# Mutating a minibinder against a Phaeobacter response regulator

The target was a response regulator from Phaeobacter, possibly a single domain of it: MQDNPPVTSTTAKDAVYIVASKDYLTTCDISDTIFELHTDAKVICHLSIEAAMADLCRHSTLAVVFAEAGVALVDQLQLDQTVPARGGKLVLMGTAAEAEMEAAEIGSYPWPVLCRPFSTAVIKSWLPPRHTAPKATAGNNSGPDALPLHLRIVD

The starting binder had 94 residues: GGGSFPIKDPELARQLEEVYDEIMAVEDEFKEMGLSEEQIQEALVRFLLIFNKYLLKLRAAESAGKEEEFSDLIEEAKEEIEEEYEKFLKEVLQ

Here is the predicted structure of the unmutated complex.
Amino acid sequence: MQDNPPVTSTTAKDAVYIVASKDYLTTCDISDTIFELHTDAKVICHLSIEAAMADLCRHSTLAVVFAEAGVALVDQLQLDQTVPARGGKLVLMGTAAEAEMEAAEIGSYPWPVLCRPFSTAVIKSWLPPRHTAPKATAGNNSGPDALPLHLRIVD
Amino acid sequence: GGGSFPIKDPELARQLEEVYDEIMAVEDEFKEMGLSEEQIQEALVRFLLIFNKYLLKLRAAESAGKEEEFSDLIEEAKEEIEEEYEKFLKEVLQ
Repeated sequence: MQDNPPVTSTTAKDAVYIVASKDYLTTCDISDTIFELHTDAKVICHLSIEAAMADLCRHSTLAVVFAEAGVALVDQLQLDQTVPARGGKLVLMGTAAEAEMEAAEIGSYPWPVLCRPFSTAVIKSWLPPRHTAPKATAGNNSGPDALPLHLRIVD
Repeated sequence: GGGSFPIKDPELARQLEEVYDEIMAVEDEFKEMGLSEEQIQEALVRFLLIFNKYLLKLRAAESAGKEEEFSDLIEEAKEEIEEEYEKFLKEVLQ
């Protein structure tokens, strides 16, 4: 098994979206919305957040995890530590999360909740913006490499 | 694989990969034993929770420059996962 050092990965954006819900239509709606905003997104869908644990342990960079879970399950599965440690955002959904949020004092619930009924606009509000341009680093390059000479052959 | 662990030390990442692969290999073992997909998922979640607990501890040790703790934490992870494996087997074979 070959394990490469991460030195060459500084230019790659491999953030993964995870969508975990027993409600297939919800999973499809969220996945479709992610792809609408980020056409090359990597989205992994599971029927439960428990089933997603292998992927959660595996990926070093997470974008957003939409999980059907209440706080007890978040704590049990250590999502409160794992997801932020990988740069990701945890958004809860489903009956348990909704009930907990409704019972909590305003602003005291620890997680964002995607409450039903939700629109495409609400889903998008939890996604990174379409222009997640890399930071300018030393060198202050003004974008992609200067146009390669072979690309100019076309015209 | 589907990605790398959030660990910078390449040797530590390699050792974590070995532990992870052993956990995931349990899936085929349990399928051959005739366990249901739900039982297999329960087992994997239990083992991966332990793995992730130690992954977080190792990341903290790495950030603190405490390389002397790496070997002990890896061994603790293996021991705890093995104990959980035996506990799970007793539960499903009863």

The site was mostly helical, spanning target residues S48 to S60 and Q76 to R86. The binder's second helix lay across both stretches, presenting Q41, V45, L48, L49, F51, N52 and L56. Its first helix brought Y20 and M24 to target A54, while its N-terminal loop reached target R58, S60 and R86. Nothing here was measured experimentally; all structures and binding effects were computed.

## 1. V45Y

V45Y was predicted to be severely damaging. Binder V45 had rested against target E50, and with tyrosine there the complex could not be modelled reliably. A large aromatic ring may not have fitted a space that suited compact valine.

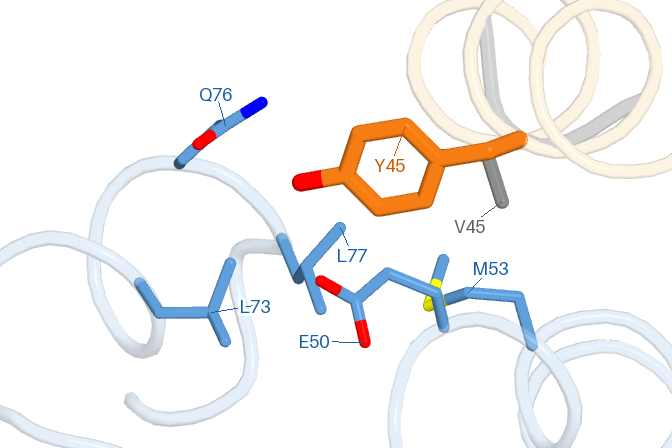
V45Y overlaid on the earlier pose, with the old side chain gray, the new one orange and target residues, including E50, M53 and L77, blue. The close-ups each come from a single predicted structure, whose polar contacts are dashed; the text goes by what most predictions agree on, which may be fewer bonds.

## 2. F5I/L49A

The pair F5I/L49A was expected to hurt badly. Binder F5 had touched target R58, and binder L49 had lain against target Q76, L77 and Q78. No dependable binding mode emerged. Both mutations reduced nonpolar surface, so lost packing at either position could have been responsible.

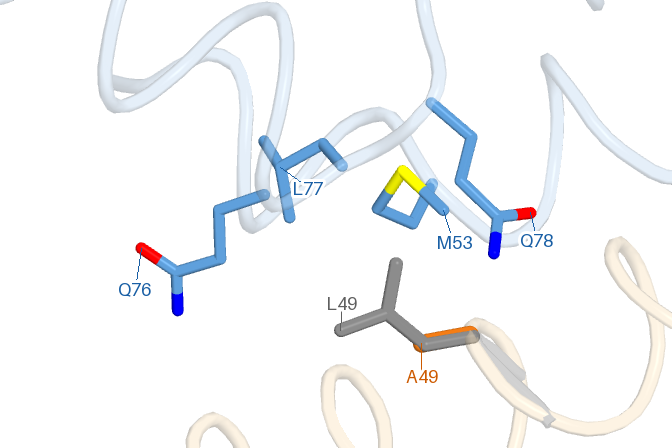
L49A placed on the earlier pose beside target M53, Q76, L77 and Q78.

## 3. A13D/Q41E

A13D/Q41E was predicted to be tolerated, with no clear gain, and was not kept. Binder position 13 made no consistent target contact in either form. Binder E41 preserved glutamine's packing against target E50 and A51 and added a hydrogen bond to the A51 backbone, while binder N52 gained packing against target T82. Extra contacts did not necessarily make a better design.

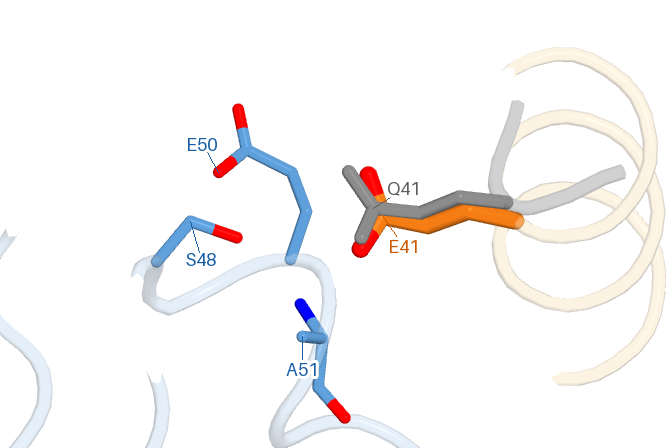
Q41E with target S48, E50 and A51.

## 4. S4D/L56F

S4D/L56F was expected to help greatly, and it became the best design so far. Binder D4 retained serine's backbone-to-backbone hydrogen bond with target S60. Whereas binder L56 had reached only target Q81, F56 spread across Q81, T82 and A85. A broad ring covering more of that helix was a plausible source of the gain, although neither mutation was tested alone.

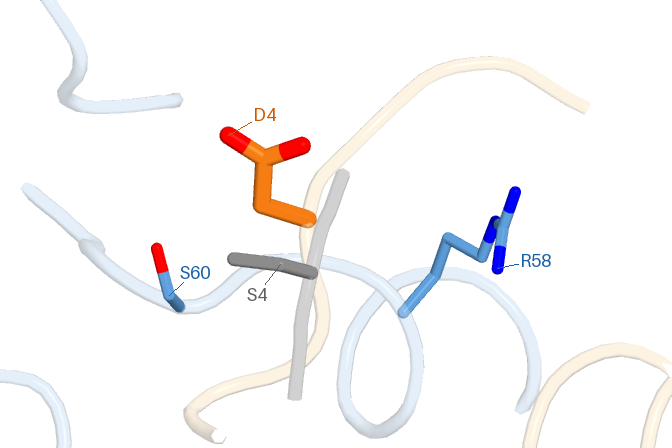
S4D beside target R58 and S60.

## 5. G1S

Adding G1S was predicted to be neutral. Binder G1 had no regular partner, and serine formed a hydrogen bond with target K42, but binder F5 lost its contact with target C57. An exposed bond at a mobile chain end may have been worth little. The mutation was not retained.

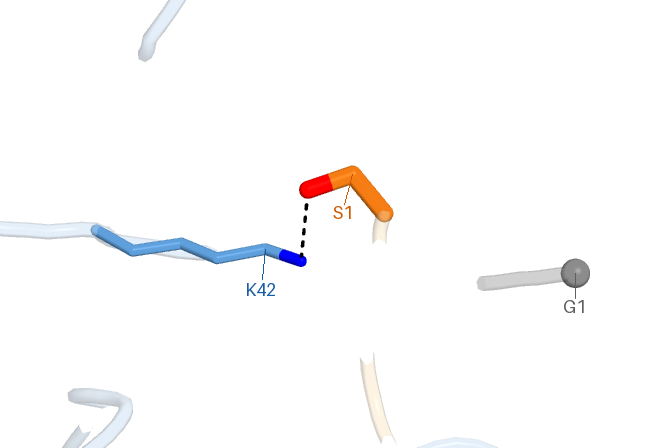
G1S near target K42, with the old binder overlaid on the new pose.

## 6. G2Y/P6Q

Together, G2Y/P6Q were predicted to be highly damaging. Binder G2 had made no lasting contact, whereas binder P6 had sat against target S60 and R86. The variant could not be placed with confidence. Glycine permits unusual backbone angles and proline restricts them, so either replacement might have reshaped the loop.

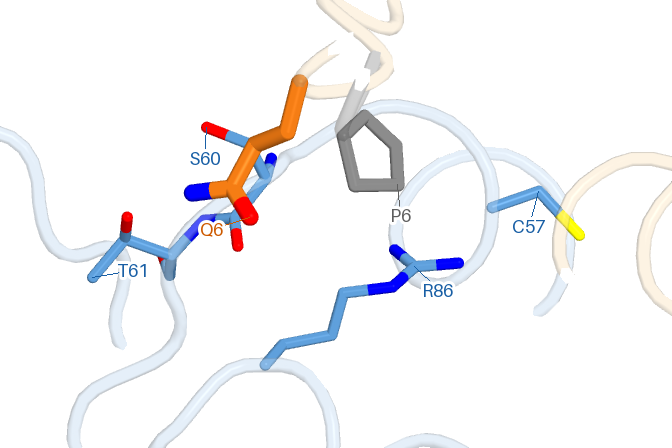
P6Q superimposed on the earlier pose among target C57, S60, T61 and R86.

## 7. D4F/F51H

D4F/F51H was expected to hurt substantially. Binder F4 leaned on target R58 and gave up the backbone bond to target S60, while the more polar binder H51 lost phenylalanine's contact with target C57. The binder shifted, separating its F5 from target C57 and R58 and its P6 from target S60. The disruption thus extended beyond the mutated residues.

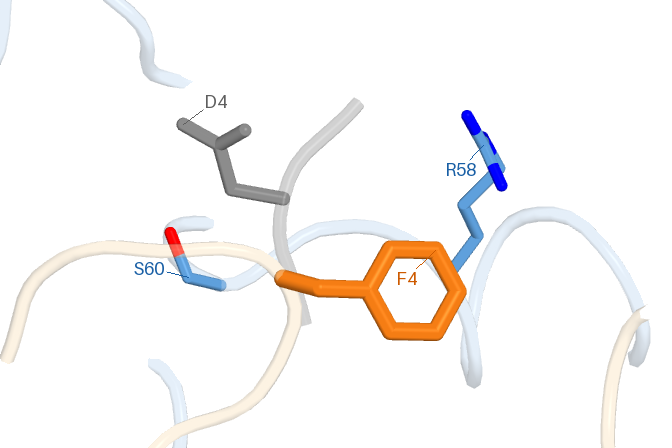
D4F with target R58 and S60.

## 8. L48T/F56R

The prediction for L48T/F56R was strongly damaging. Binder L48 had covered target M53, A54 and C57, and binder F56 had covered target Q81, T82 and A85. No trustworthy complex was obtained. Small, polar threonine probably suited the first, hydrophobic patch poorly, and charged arginine may have been a poor substitute for the ring, but their effects could not be separated.

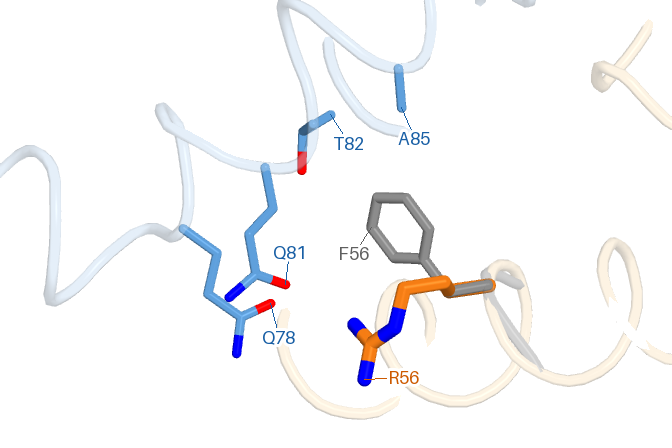
F56R overlaid on the earlier pose near target Q78, Q81, T82 and A85.

## 9. Y20W/N52Y

Y20W/N52Y was expected to hurt severely. Binder Y20 had contacted target R58 and hydrogen-bonded to the backbone of target A54. Binder N52 had touched target C57 and hydrogen-bonded to target T82 and R86. The variant's placement was uncertain; crowding by either larger side chain, or loss of asparagine's bonds, could have explained the result.

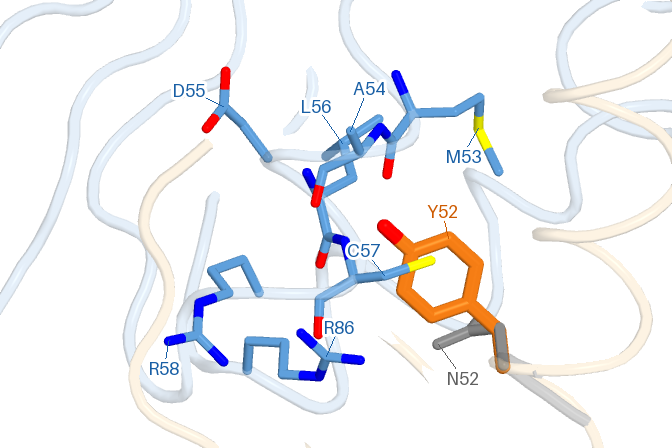
N52Y set on the earlier pose beside target M53 through R58 and R86.

## 10. F5A/L49M

Combining F5A/L49M was predicted to be very damaging. In the best design so far, binder F5 lay against target C57 and R58, and binder L49 against target M53, L77 and Q78. The variant had no convincing docked arrangement. Removing the ring may have been costly, though flexible methionine could also have fitted less well than branched leucine.

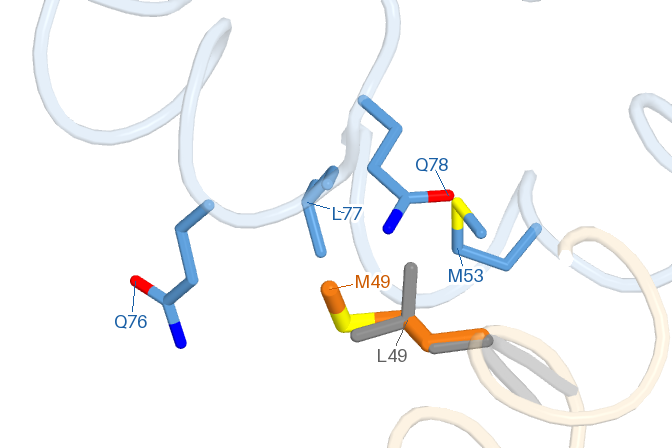
L49M on the earlier pose with target M53, Q76, L77 and Q78.

## 11. Q41L/V45K

Q41L/V45K was expected to hurt greatly. Binder Q41 had hydrogen-bonded to target S48 and touched target E50 and A51, with binder V45 also meeting E50. Leucine's side chain could not supply that bond. Lysine might seem a natural partner for glutamate, but no reliable complex emerged to support a salt bridge.

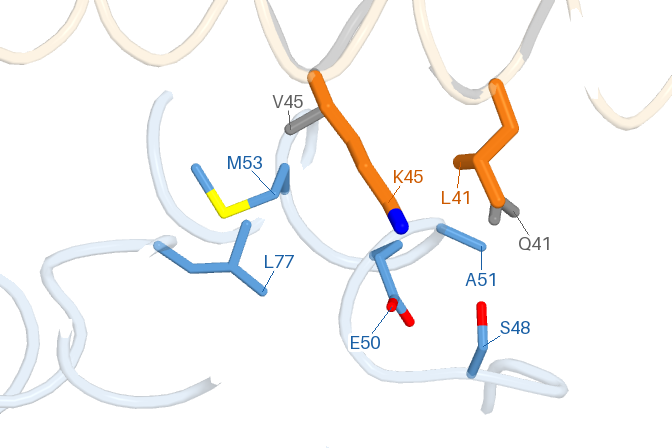
Q41L/V45K overlaid on the earlier pose near target S48, E50, A51, M53 and L77.

## 12. Y20F

Y20F was predicted to be advantageous and joined S4D/L56F in the best design so far. Removing the hydroxyl ended the hydrogen bond to the target A54 backbone, but the ring now packed against both A54 and R58. Binder D4 also gained a backbone-to-backbone bond with target R58. Burying a hydroxyl means stripping away water, a cost that tyrosine's bond may not have repaid.

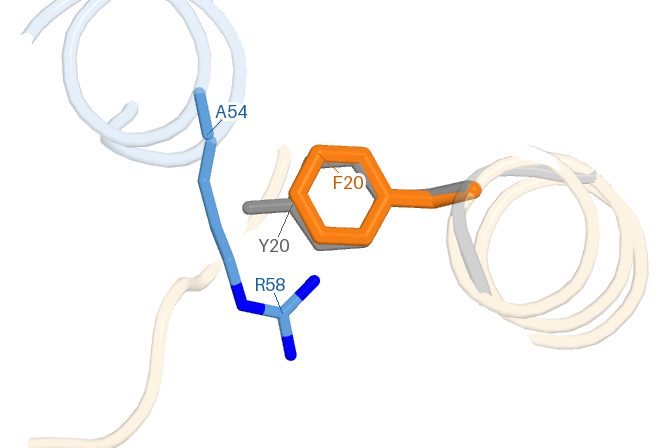
Y20F beside target A54 and R58.

## 13. G3A/S63K

G3A/S63K was expected to help, and both mutations were carried forward. Binder G3 had grazed target R58 and H59, and A3 only brushed R58. Binder position 63 had no persistent target contact before or after. Binder D4 gained another hydrogen bond to target S60. Alanine may have steadied the loop, or lysine the helix, but the mutated residues' own contacts did not explain the gain.

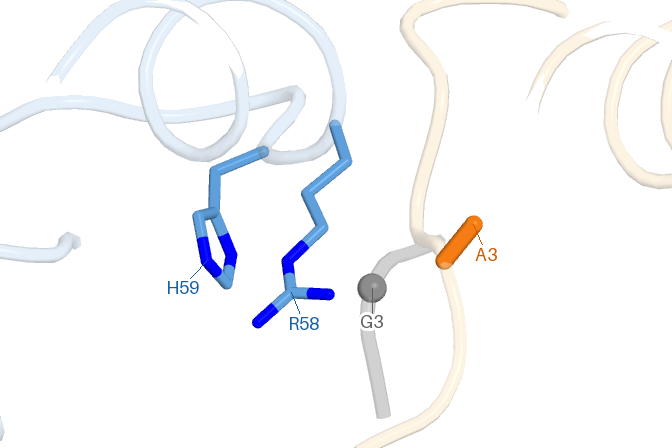
G3A near target R58 and H59.

## 14. L49R

On its own, L49R was predicted to be strongly damaging. Leucine had nestled against target M53, L77 and Q78, whereas arginine lay against target Q76 and hydrogen-bonded to its backbone. The new polar bond apparently could not compensate for abandoning a largely hydrophobic patch.

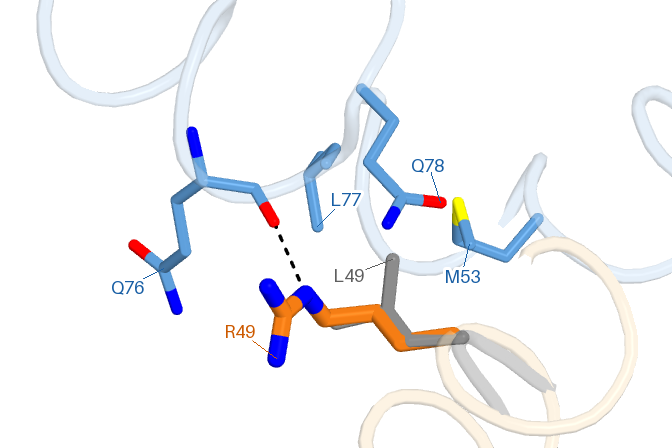
L49R among target M53, Q76, L77 and Q78.

## 15. F20L/V45E

F20L/V45E was expected to hurt badly. Binder F20 had covered target A54 and R58, and binder V45 had met target E50. The new complex was too uncertain to interpret. Repulsion between the two glutamates was one possible cause, and loss of the flat ring another.

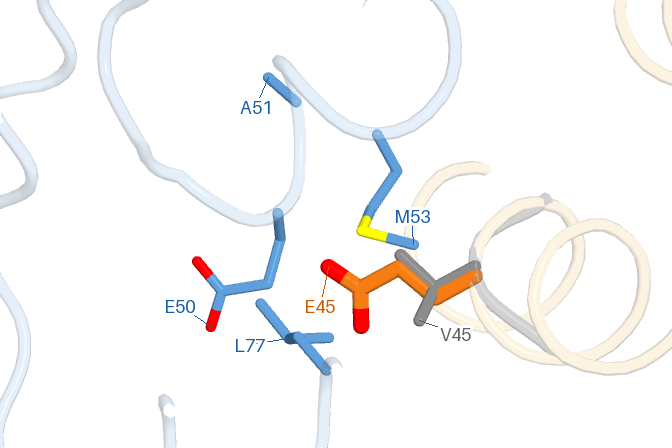
V45E superimposed on the earlier pose with target E50, A51, M53 and L77.

## 16. D4L

The single mutation D4L was predicted to be highly damaging. Binder D4 had made backbone-to-backbone bonds with target R58 and S60, plus a further bond to S60; leucine merely rested on R58. Binder P6 lost contact with target S60, and binder L48 and F51 with target C57. New hydrogen bonds from binder F5 and R59 to the backbones of target R58 and A85, respectively, did not compensate. A small polar residue probably helped keep the loop aligned.

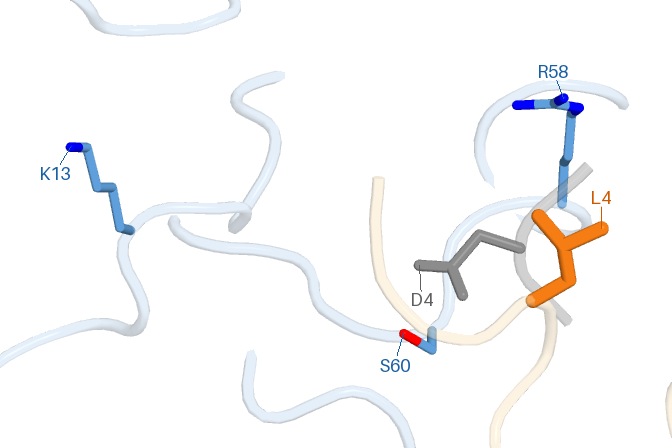
D4L with target K13, R58 and S60.

## 17. F20M/F56I

F20M/F56I was expected to hurt considerably. Binder M20 still reached target A54 and R58, but binder I56 kept none of the ring's contacts with target Q81, T82 and A85. Binder L48 also left target C57, although binder F5 gained a backbone bond with target R58. The contacts pointed toward position 56, without clearing methionine of a role.

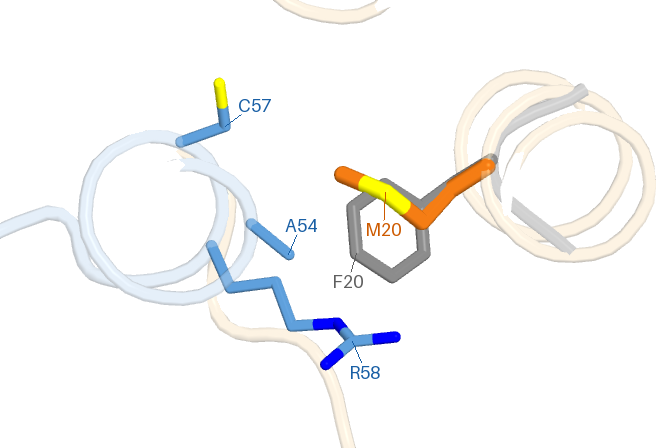
F20M near target A54, C57 and R58, with the old binder overlaid on the new pose.

## The best design and what the target wanted

Design 13, carrying G3A/S4D/Y20F/L56F/S63K, was the best overall. Its interface was modelled with confidence, and it was predicted to be far better than the start.

Its sequence was: GGADFPIKDPELARQLEEVFDEIMAVEDEFKEMGLSEEQIQEALVRFLLIFNKYLFKLRAAEKAGKEEEFSDLIEEAKEEIEEEYEKFLKEVLQ

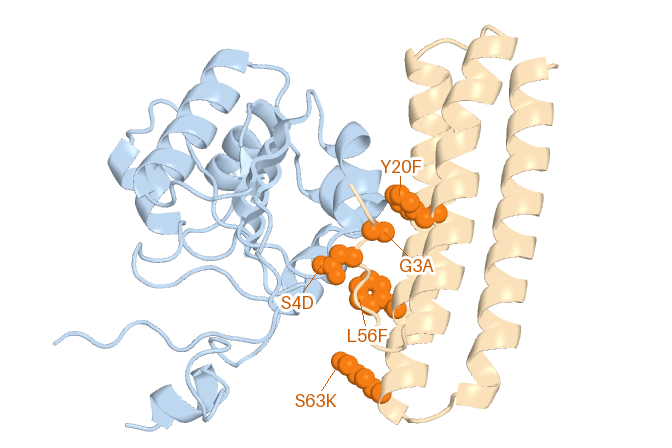
The final complex, with the target pale blue, the binder pale orange and side chains that differ from the start as orange spheres.

The predictions favored a hydrophobic binder face, with L48, L49 and F51 covering target M53, A54, C57 and L77, and binder N52 hydrogen-bonding to target T82 and R86. They favored phenylalanine at binder position 20, against target A54 and R58, and at 56, against target Q81, T82 and A85. In the binder's loop, they favored a small polar residue such as D4 bonding to target R58 and S60, with binder F5 and P6 packing alongside.

The modelled designs argued against bulky hydrophobic residues at binder position 4, arginine at 49 and tyrosine in place of compact V45. Charge at 45, and replacement of binder F5, P6, L48, F51, N52 or F56, also looked risky, though that evidence came only from paired mutations.